# Swapping side chains on a nanobody against a DUF2249 protein

The target is a DUF2249 domain-containing protein from Carboxydocella.

Target sequence: MSDWQVDLRNLHGQKKVERVKEVVSQVGPVDTLNIVFDRVDPVFTDEVVDILEENGFAWQPKGSEEGYYIQARRLH

Starting nanobody, numbered sequentially along its chain: QVQLQESGGGLVQAGGSLRLSCAASGNLTNVLLSGWYRQAPGKEREFVAGIFANGFKVYADSVKGRFTISRDNAKNTVYLQMNSLKPEDTAVYYCAVFERNRSRGRKLPEYWGQGTQVTVSS

Predicted structure:
């Protein structure tokens, strides 16, 4: 059981999407994935959520002292 | 076709409060985020506040603690309560709704209101 974190705050453009795709391929069925955003970007958020759902993840937007993130868990 | 109509803008003295409303007409079927943006003269449009379908709320740092977003699903209306207003909050405020788009390669459907002016005098 592992907690994964993908921090997108130091990435730009398409590198953010590539990083999300890379990490989702590694996350196991009992793991938790947290994706940290630098800002609210609805278009980019939808793109990330599409990747998560295509890979069998449930997701929920959340906040912390450090800002906006999405918490995801593989359903199957 | 979805249409958004803002209301509640106006002129207010610094330290005052306003409540903006954004009423949606039409069918919204798969909302990702509803929110508020603002644009001051000579500046780019900036995010102010948003509310996700699950109720989670997000705010720009410049308005945290002063602004509160809320939603009334029965009325298809999103509100922005603006307290402790400052002259730098002066802008045209736009309501926006972003829907999920499951179509590959297509831009996320987004709907915008016409804007409502908020002017905060010193």
């Amino acid at each position: 059981m592992s907690d994964w974190q993908v921090d997108l705050r130091n990435l730009h453009g398409q590198k953010k999407v590539e990083r999300v795709k890379e990490v989702v391929s590694q996350v196991g069925p009992v793991d938790t994935l947290n994706i940290v955003f630098d800002r609210v970007d609805p278009v980019f958020t939808d793109e990330v959520v599409d990747i998560l759902e295509e890979n069998g993840f449930a997701w929920q937007p959340k906040g912390s002292e450090e800002g906006y993130y999405i918490q995801a868990r593989r359903l199957h | 076709q979805v249409q958004l109509q803002e209301s509640g803008g106006g002129l207010v003295q610094a330290g005052g409060s306003l409540r903006l409303s954004c009423a949606a007409s039409g069918n919204l079927t798969n909302v990702l985020l509803s929110g508020w943006y603002r644009q001051a003269p000579g500046k780019e449009r900036e995010f102010v506040a948003g509310i996700f379908a699950n109720g989670f709320k997000v705010y720009a740092d410049s308005v945290k603690g002063r602004f509160t977003i809320s939603r009334d699903n029965a009325k298809n209306t999103v509100y922005l309560q603006m307290n402790s207003l400052k002259p730098e909050d002066t802008a045209v405020y736009y309501c926006a709704v972003f829907e999920r788009n499951r179509s590959r390669g297509r831009k996320l459907p987004e709907y915008w209101g016409q804007g409502t002016q908020v002017t905060v005098s010193s």

Nothing here is measured in a lab: the structures are computed, and each effect is judged by how a model rates the predicted interface.

## Trial 1: F52W+F98L

In the starting design, our first reference, Phe52 of CDR2 rests against the target's Pro61 and Tyr68, while Phe98 of CDR3 meets the target's Pro42. With both swaps, predicted affinity is far lower, and the binder cannot be placed with confidence. Tryptophan may be too bulky or leucine too short, but the paired swaps cannot separate these explanations.

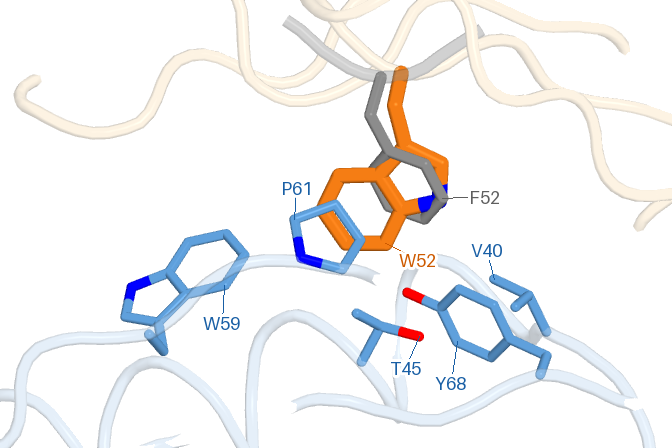
F52W, with the old side chain in gray, the new one in orange, and target residues including Pro61 and Tyr68 in blue. Dashes in these pictures mark polar contacts in a single prediction; the discussion ignores those that don't recur across predictions.

## Trial 2: N54Q+R102Y

Asn54 in CDR2 lies against the target's Pro61, and Arg102 in CDR3 has no steady partner. This variant ranks better and becomes the reference.

Gln54 reaches the target's Trp59 as well as Pro61, Tyr102 grazes the target's Glu53, and the binder's Leu33 eases away from target Pro42. Glutamine's extra methylene plausibly helps it cover more of the target's strand, although either swap could be responsible.

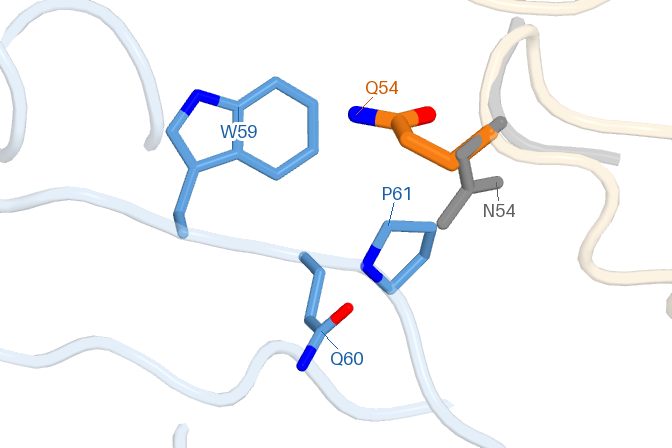
N54Q beside the target's Trp59, Gln60 and Pro61.

## Trial 3: Q54W+L108I

The binder's Gln54 spans the target's Trp59 and Pro61, while Leu108 in CDR3 sits on the target's helical residues Pro42, Val43 and Asp46. The pair is predicted to destabilize the complex severely, leaving no reliable arrangement to inspect. A rigid indole at 54 might crowd the strand, or isoleucine's branch near the backbone might disturb CDR3.

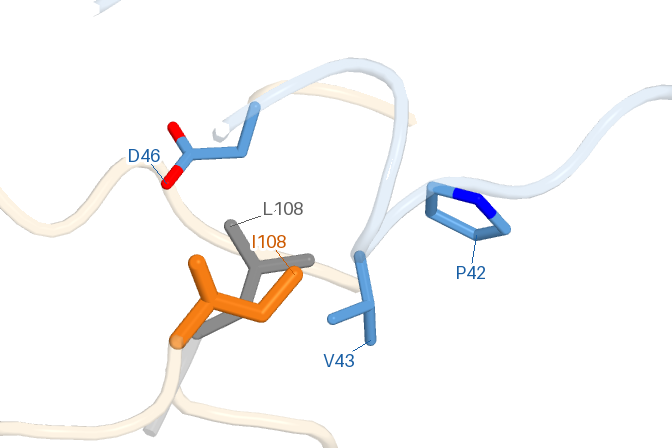
L108I with the target's Pro42, Val43 and Asp46.

## Trial 4: F98W

Phe98 of the binder presses on the target's Pro42, and this swap enlarges its ring system. Predicted affinity is about the same, so the reference stands. Trp98 still meets Pro42, while the binder's Gln54 loses touch with target Trp59. The larger ring apparently fits but finds nothing more to hold.

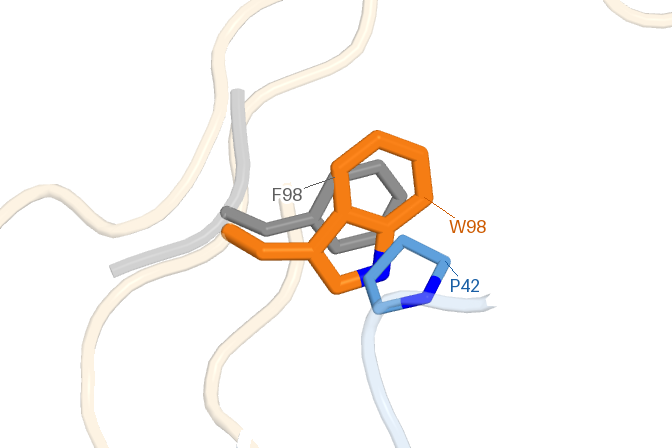
F98W next to the target's Pro42.

## Trial 5: F98I+L108E

The binder's Phe98 and Leu108 both touch the target's Pro42, and Leu108 also covers its Val43 and Asp46. The variant ranks about level with the reference and is not kept.

Ile98 retains Pro42, whereas Glu108 only brushes Val43. Elsewhere, binder Leu33 and Phe47 gain target Pro42, and binder Phe52 gains target Thr45. In exchange, binder Leu32, Gln54 and Phe56 lose target Thr45, Pro61 and Gly63, respectively. These shifts may offset one another, and they suggest that neither a ring at 98 nor leucine at 108 is essential.

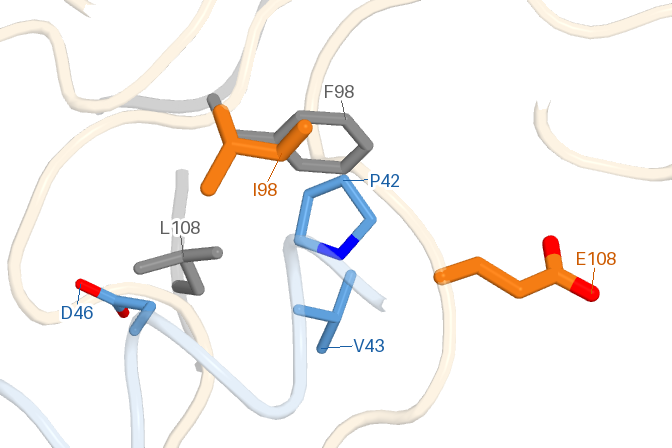
F98I+L108E near target Pro42, Val43 and Asp46, with the old binder overlaid on the new pose.

## Trial 6: R100S+Y102D

Arg100 in CDR3 forms salt bridges with the target's Asp46 and Glu53 and leans on its Val49. The binder's Tyr102 just reaches the same glutamate. This design is expected to be a much weaker binder, and its position on the target is uncertain. Together the swaps remove a positive charge and add a negative one near an acidic helix, probably trading attraction for repulsion.

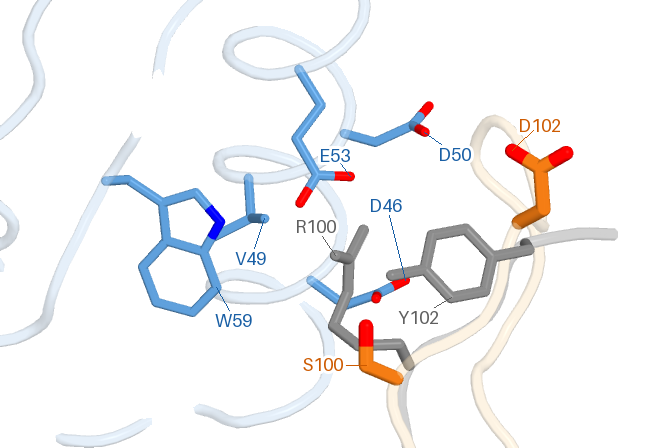
R100S+Y102D overlaid on the reference pose, near target Asp46, Val49, Asp50 and Glu53.

## Trial 7: L33I+R100L

Leu33 in CDR1 lightly touches the target's Val40 and Pro42, while the binder's Arg100 pairs with target Asp46 and Glu53. The result ranks far worse, with no trustworthy model of the complex. Leucine offers a nonpolar surface but cannot form salt bridges, which is a likely cost. The altered branching at 33 may contribute too.

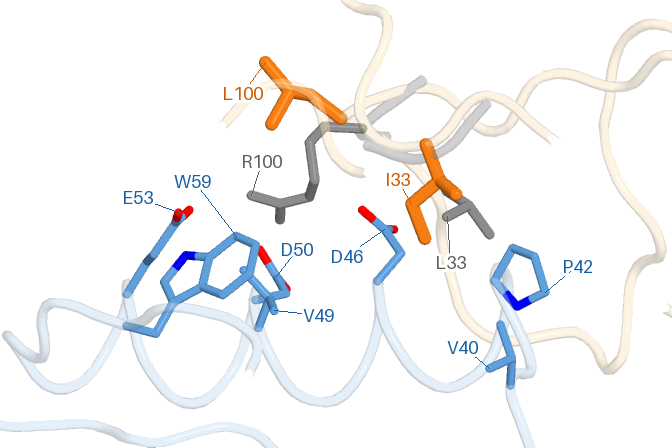
L33I+R100L overlaid on the reference pose, near target Val40, Pro42, Asp46 and Glu53.

## Trial 8: L32H

Leu32 in CDR1 nestles among the target's Pro42, Thr45, Asp46 and Trp59, between helix and strand. This single swap is predicted to diminish binding sharply, and no convincing pose emerges. Histidine is flat and polar, so it probably fills the space poorly and would give up water around its ring nitrogens for little return.

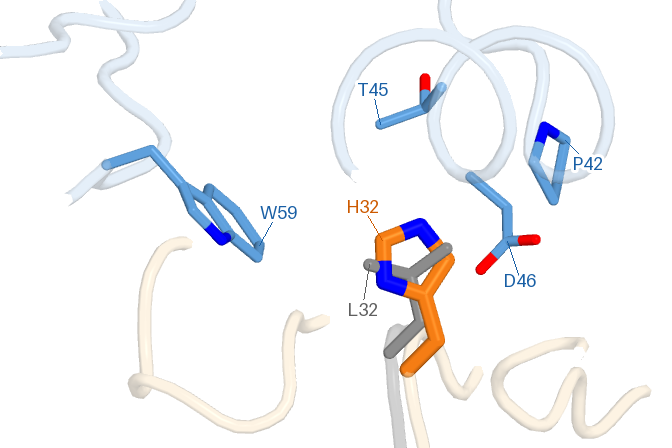
L32H among the target's Pro42, Thr45, Asp46 and Trp59.

## Trial 9: R100L+L108F

Both CDR3 residues face the target's helical surface: Arg100 at Asp46, Val49 and Glu53, and Leu108 at Pro42, Val43 and Asp46. Predicted affinity is much lower, and the new contacts cannot be assigned. Leu100 has now fared badly alongside two different swaps, which points toward the missing arginine without clearing Phe108.

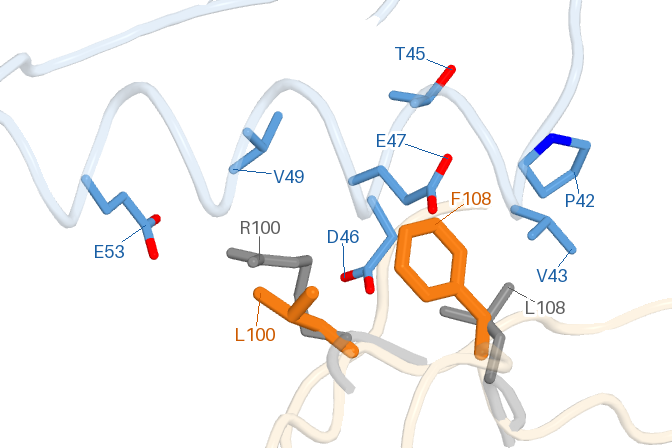
R100L+L108F overlaid on the reference pose, near target Pro42, Val43, Asp46, Val49 and Glu53.

## Trial 10: R100K

The binder's Arg100 bridges the target's Asp46 and Glu53 and lies along its Val49. Lysine carries the same charge on a different tip. The variant ranks worse.

Lys100 keeps only the salt bridge to Glu53, so positive charge alone seems insufficient. Arginine's broad guanidinium group can donate hydrogen bonds to several carboxylates across a span that lysine's compact amine covers less easily.

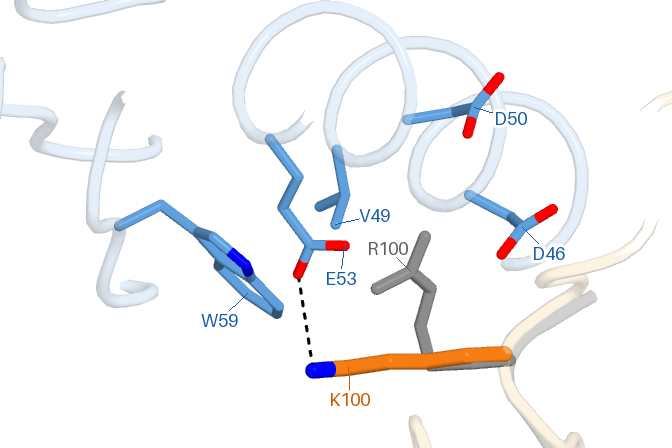
R100K with the target's Asp46, Val49, Asp50, Glu53 and Trp59.

## Trial 11: V58E+N101D

Val58 in CDR2 contacts the target's Val40, and Asn101 in CDR3 makes a backbone hydrogen bond to the target's Asp46. Together, these swaps are predicted to destabilize the complex.

Both contacts survive, and binder Leu33 even settles onto target Pro42, so the contacts do not explain the drop. Two added negative charges may simply be unwelcome near an already acidic surface.

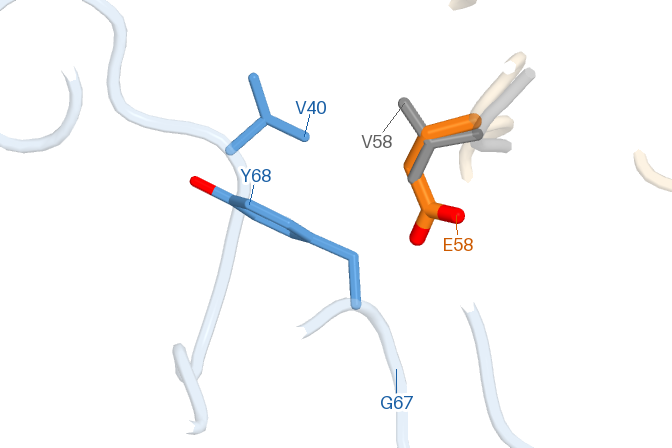
V58E near the target's Val40, Gly67 and Tyr68.

## Trial 12: L32F

Here an aromatic ring replaces the binder's Leu32, which touches the target's Pro42, Thr45, Asp46 and Trp59. The design is expected to be a weaker binder.

Phe32 keeps the same partners and binder Leu33 gains target Pro42, so no lost contact accounts for this. Phenylalanine costs less than histidine does, suggesting that the site prefers a nonpolar side chain and that leucine's shape fits better than a ring.

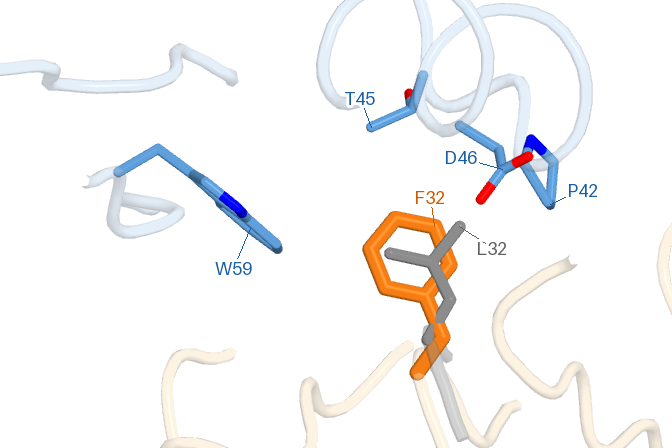
L32F among the target's Pro42, Thr45, Asp46 and Trp59.

## Trial 13: F56N+L108Y

Phe56 in CDR2 lies across the target's Pro61, Lys62 and Gly63, and the binder's Leu108 covers target Pro42, Val43 and Asp46. Predicted affinity is higher, and both swaps enter the reference.

Asn56 still touches Pro61, while Tyr108 has no lasting target contact. Binder Leu33 gains target Pro42, and binder Gln54 lets go of target Pro61. The reduced packing does not explain the gain. A small amide may suit the exposed backbone around Pro61 better than a phenyl ring, but neither swap is tested alone.

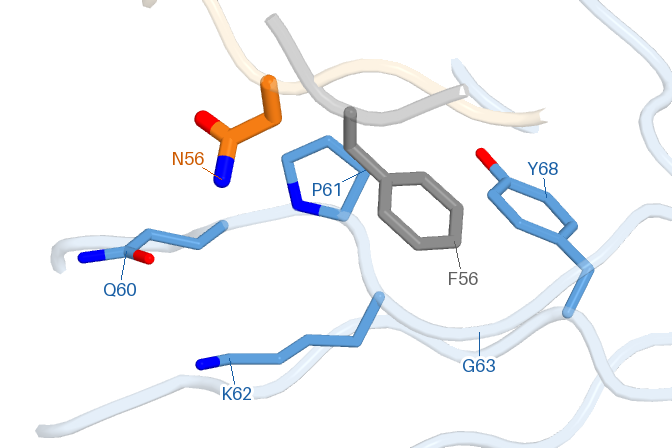
F56N beside the target's Gln60, Pro61, Lys62, Gly63 and Tyr68.

## Trial 14: Q54D+Y102R

The binder's Gln54 now rests on the target's Trp59, and its Tyr102 has no steady partner. The pair ranks far worse, with no dependable pose. Since the starting design accommodates Arg102, suspicion falls on Asp54, which is shorter than glutamine and would put a negative charge beside a largely nonpolar patch. This trial does not isolate it, however.

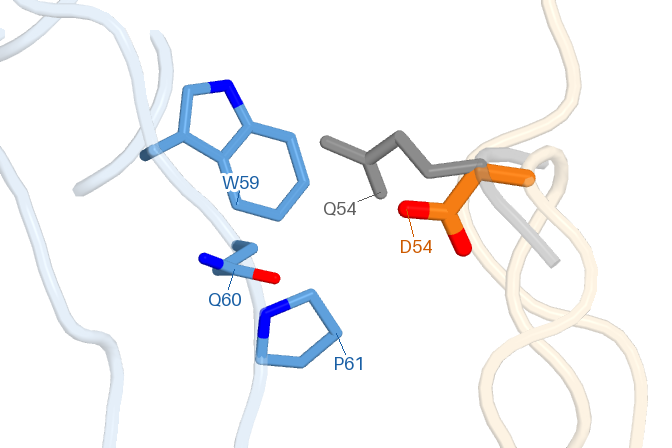
Q54D beside the target's Trp59, Gln60 and Pro61.

## Trial 15: S34T

Ser34 in CDR1 makes no sustained contact with the target. The swap leaves predicted binding essentially unchanged and is not carried forward. Thr34 also stays clear of the target, so its added methyl group seems to be tolerated without being useful.

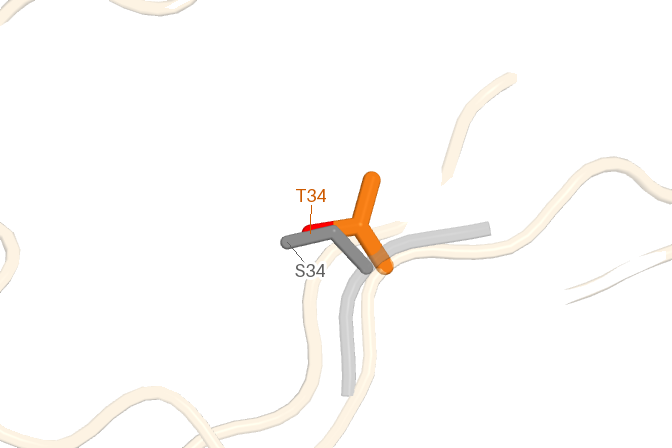
S34T, with no target residue close enough to draw.

## Trial 16: E99F

Glu99 sits between Phe98 and Arg100 in CDR3, with no steady target contact of its own. Phenylalanine here is predicted to boost binding, and the variant becomes the reference.

Phe99 only skims the target's Asp46, which hardly explains the improvement. Removing a negative charge may ease repulsion from the acidic helix, or the ring may help hold CDR3 in a favorable shape.

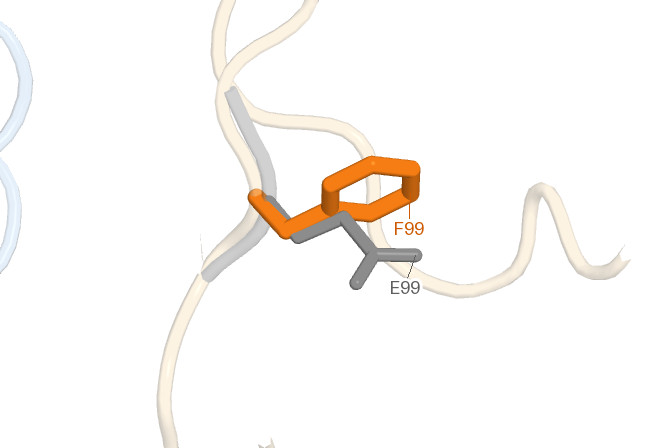
E99F, with no target residue close enough to draw.

## Trial 17: F52L

Phe52 of the binder sits against the target's Pro61 and Tyr68. With leucine in its place, predicted affinity is far lower and the complex cannot be modelled reliably. Aromatic faces pack well against proline and tyrosine, and leucine probably cannot reproduce that fit. Tryptophan also fares badly here in trial 1, although with a second swap, so ring size may matter as well.

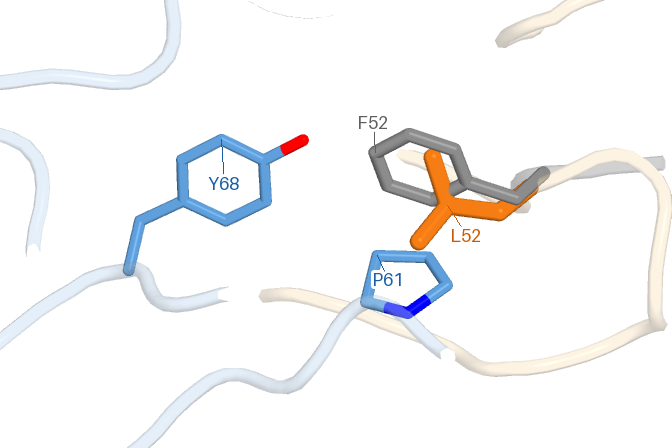
F52L against the target's Pro61 and Tyr68.

## Trial 18: L33S+R100Y

The binder's Leu33 touches the target's Pro42, while its Arg100 pairs with target Asp46, Asp50 and Glu53 and rests on Val49. These swaps are predicted to diminish binding greatly, and no clear placement remains. Tyrosine cannot replace the salt bridges, and serine offers little nonpolar surface, so both could contribute.

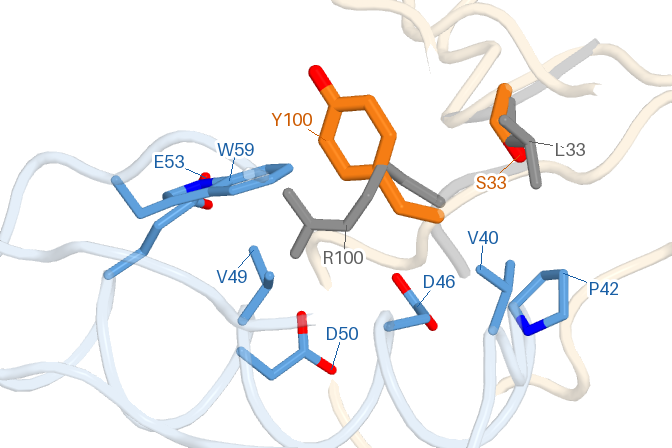
L33S+R100Y overlaid on the reference pose, near target Pro42, Asp46, Val49, Asp50 and Glu53.

## What this target wants from a binder

The best design is the one from trial 16, carrying N54Q+F56N+E99F+R102Y+L108Y. It ranks far better than the start, and its interface is predicted with confidence.

Final sequence: QVQLQESGGGLVQAGGSLRLSCAASGNLTNVLLSGWYRQAPGKEREFVAGIFAQGNKVYADSVKGRFTISRDNAKNTVYLQMNSLKPEDTAVYYCAVFFRNYSRGRKYPEYWGQGTQVTVSS

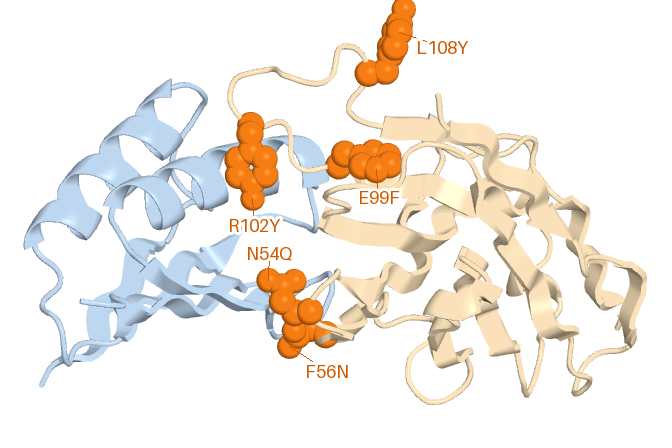
The final complex, with the target in pale blue, the binder in pale orange and the side chains that differ from the start as orange spheres.

At the target's acidic helix, the predictions favor arginine at binder position 100, pairing with Asp46, Asp50 and Glu53. The backbone of binder Asn101 adds a hydrogen bond to Asp46, and phenylalanine is preferred over glutamate at neighboring position 99.

They also favor well-fitted nonpolar side chains around the target's two prolines. Binder Leu32 lies between target Pro42 and Trp59, binder Leu33 and Phe98 help cover Pro42, and binder Phe52 meets target Pro61 and Tyr68. Nearby, binder Phe47 and Val58 share target Val40.

Along the target's strand, neutral amides appear suitable, though each arrives with a second swap. In the final model, binder Gln54 rests on target Trp59, and binder Asn56 hydrogen-bonds to target Gln60 and the backbone of Pro61. The binder's Tyr59 and Asp61 add hydrogen bonds to the target's loop from Ser64 to Glu66.

Binder positions 34, 98, 102 and 108 seem to allow some variety. The predictions argue against replacing Arg100, even with lysine, putting a ring at 32, or trading Phe52 for leucine. New acidic residues at 54, 58, 101 or 102 also look best avoided, though that evidence comes only from paired swaps.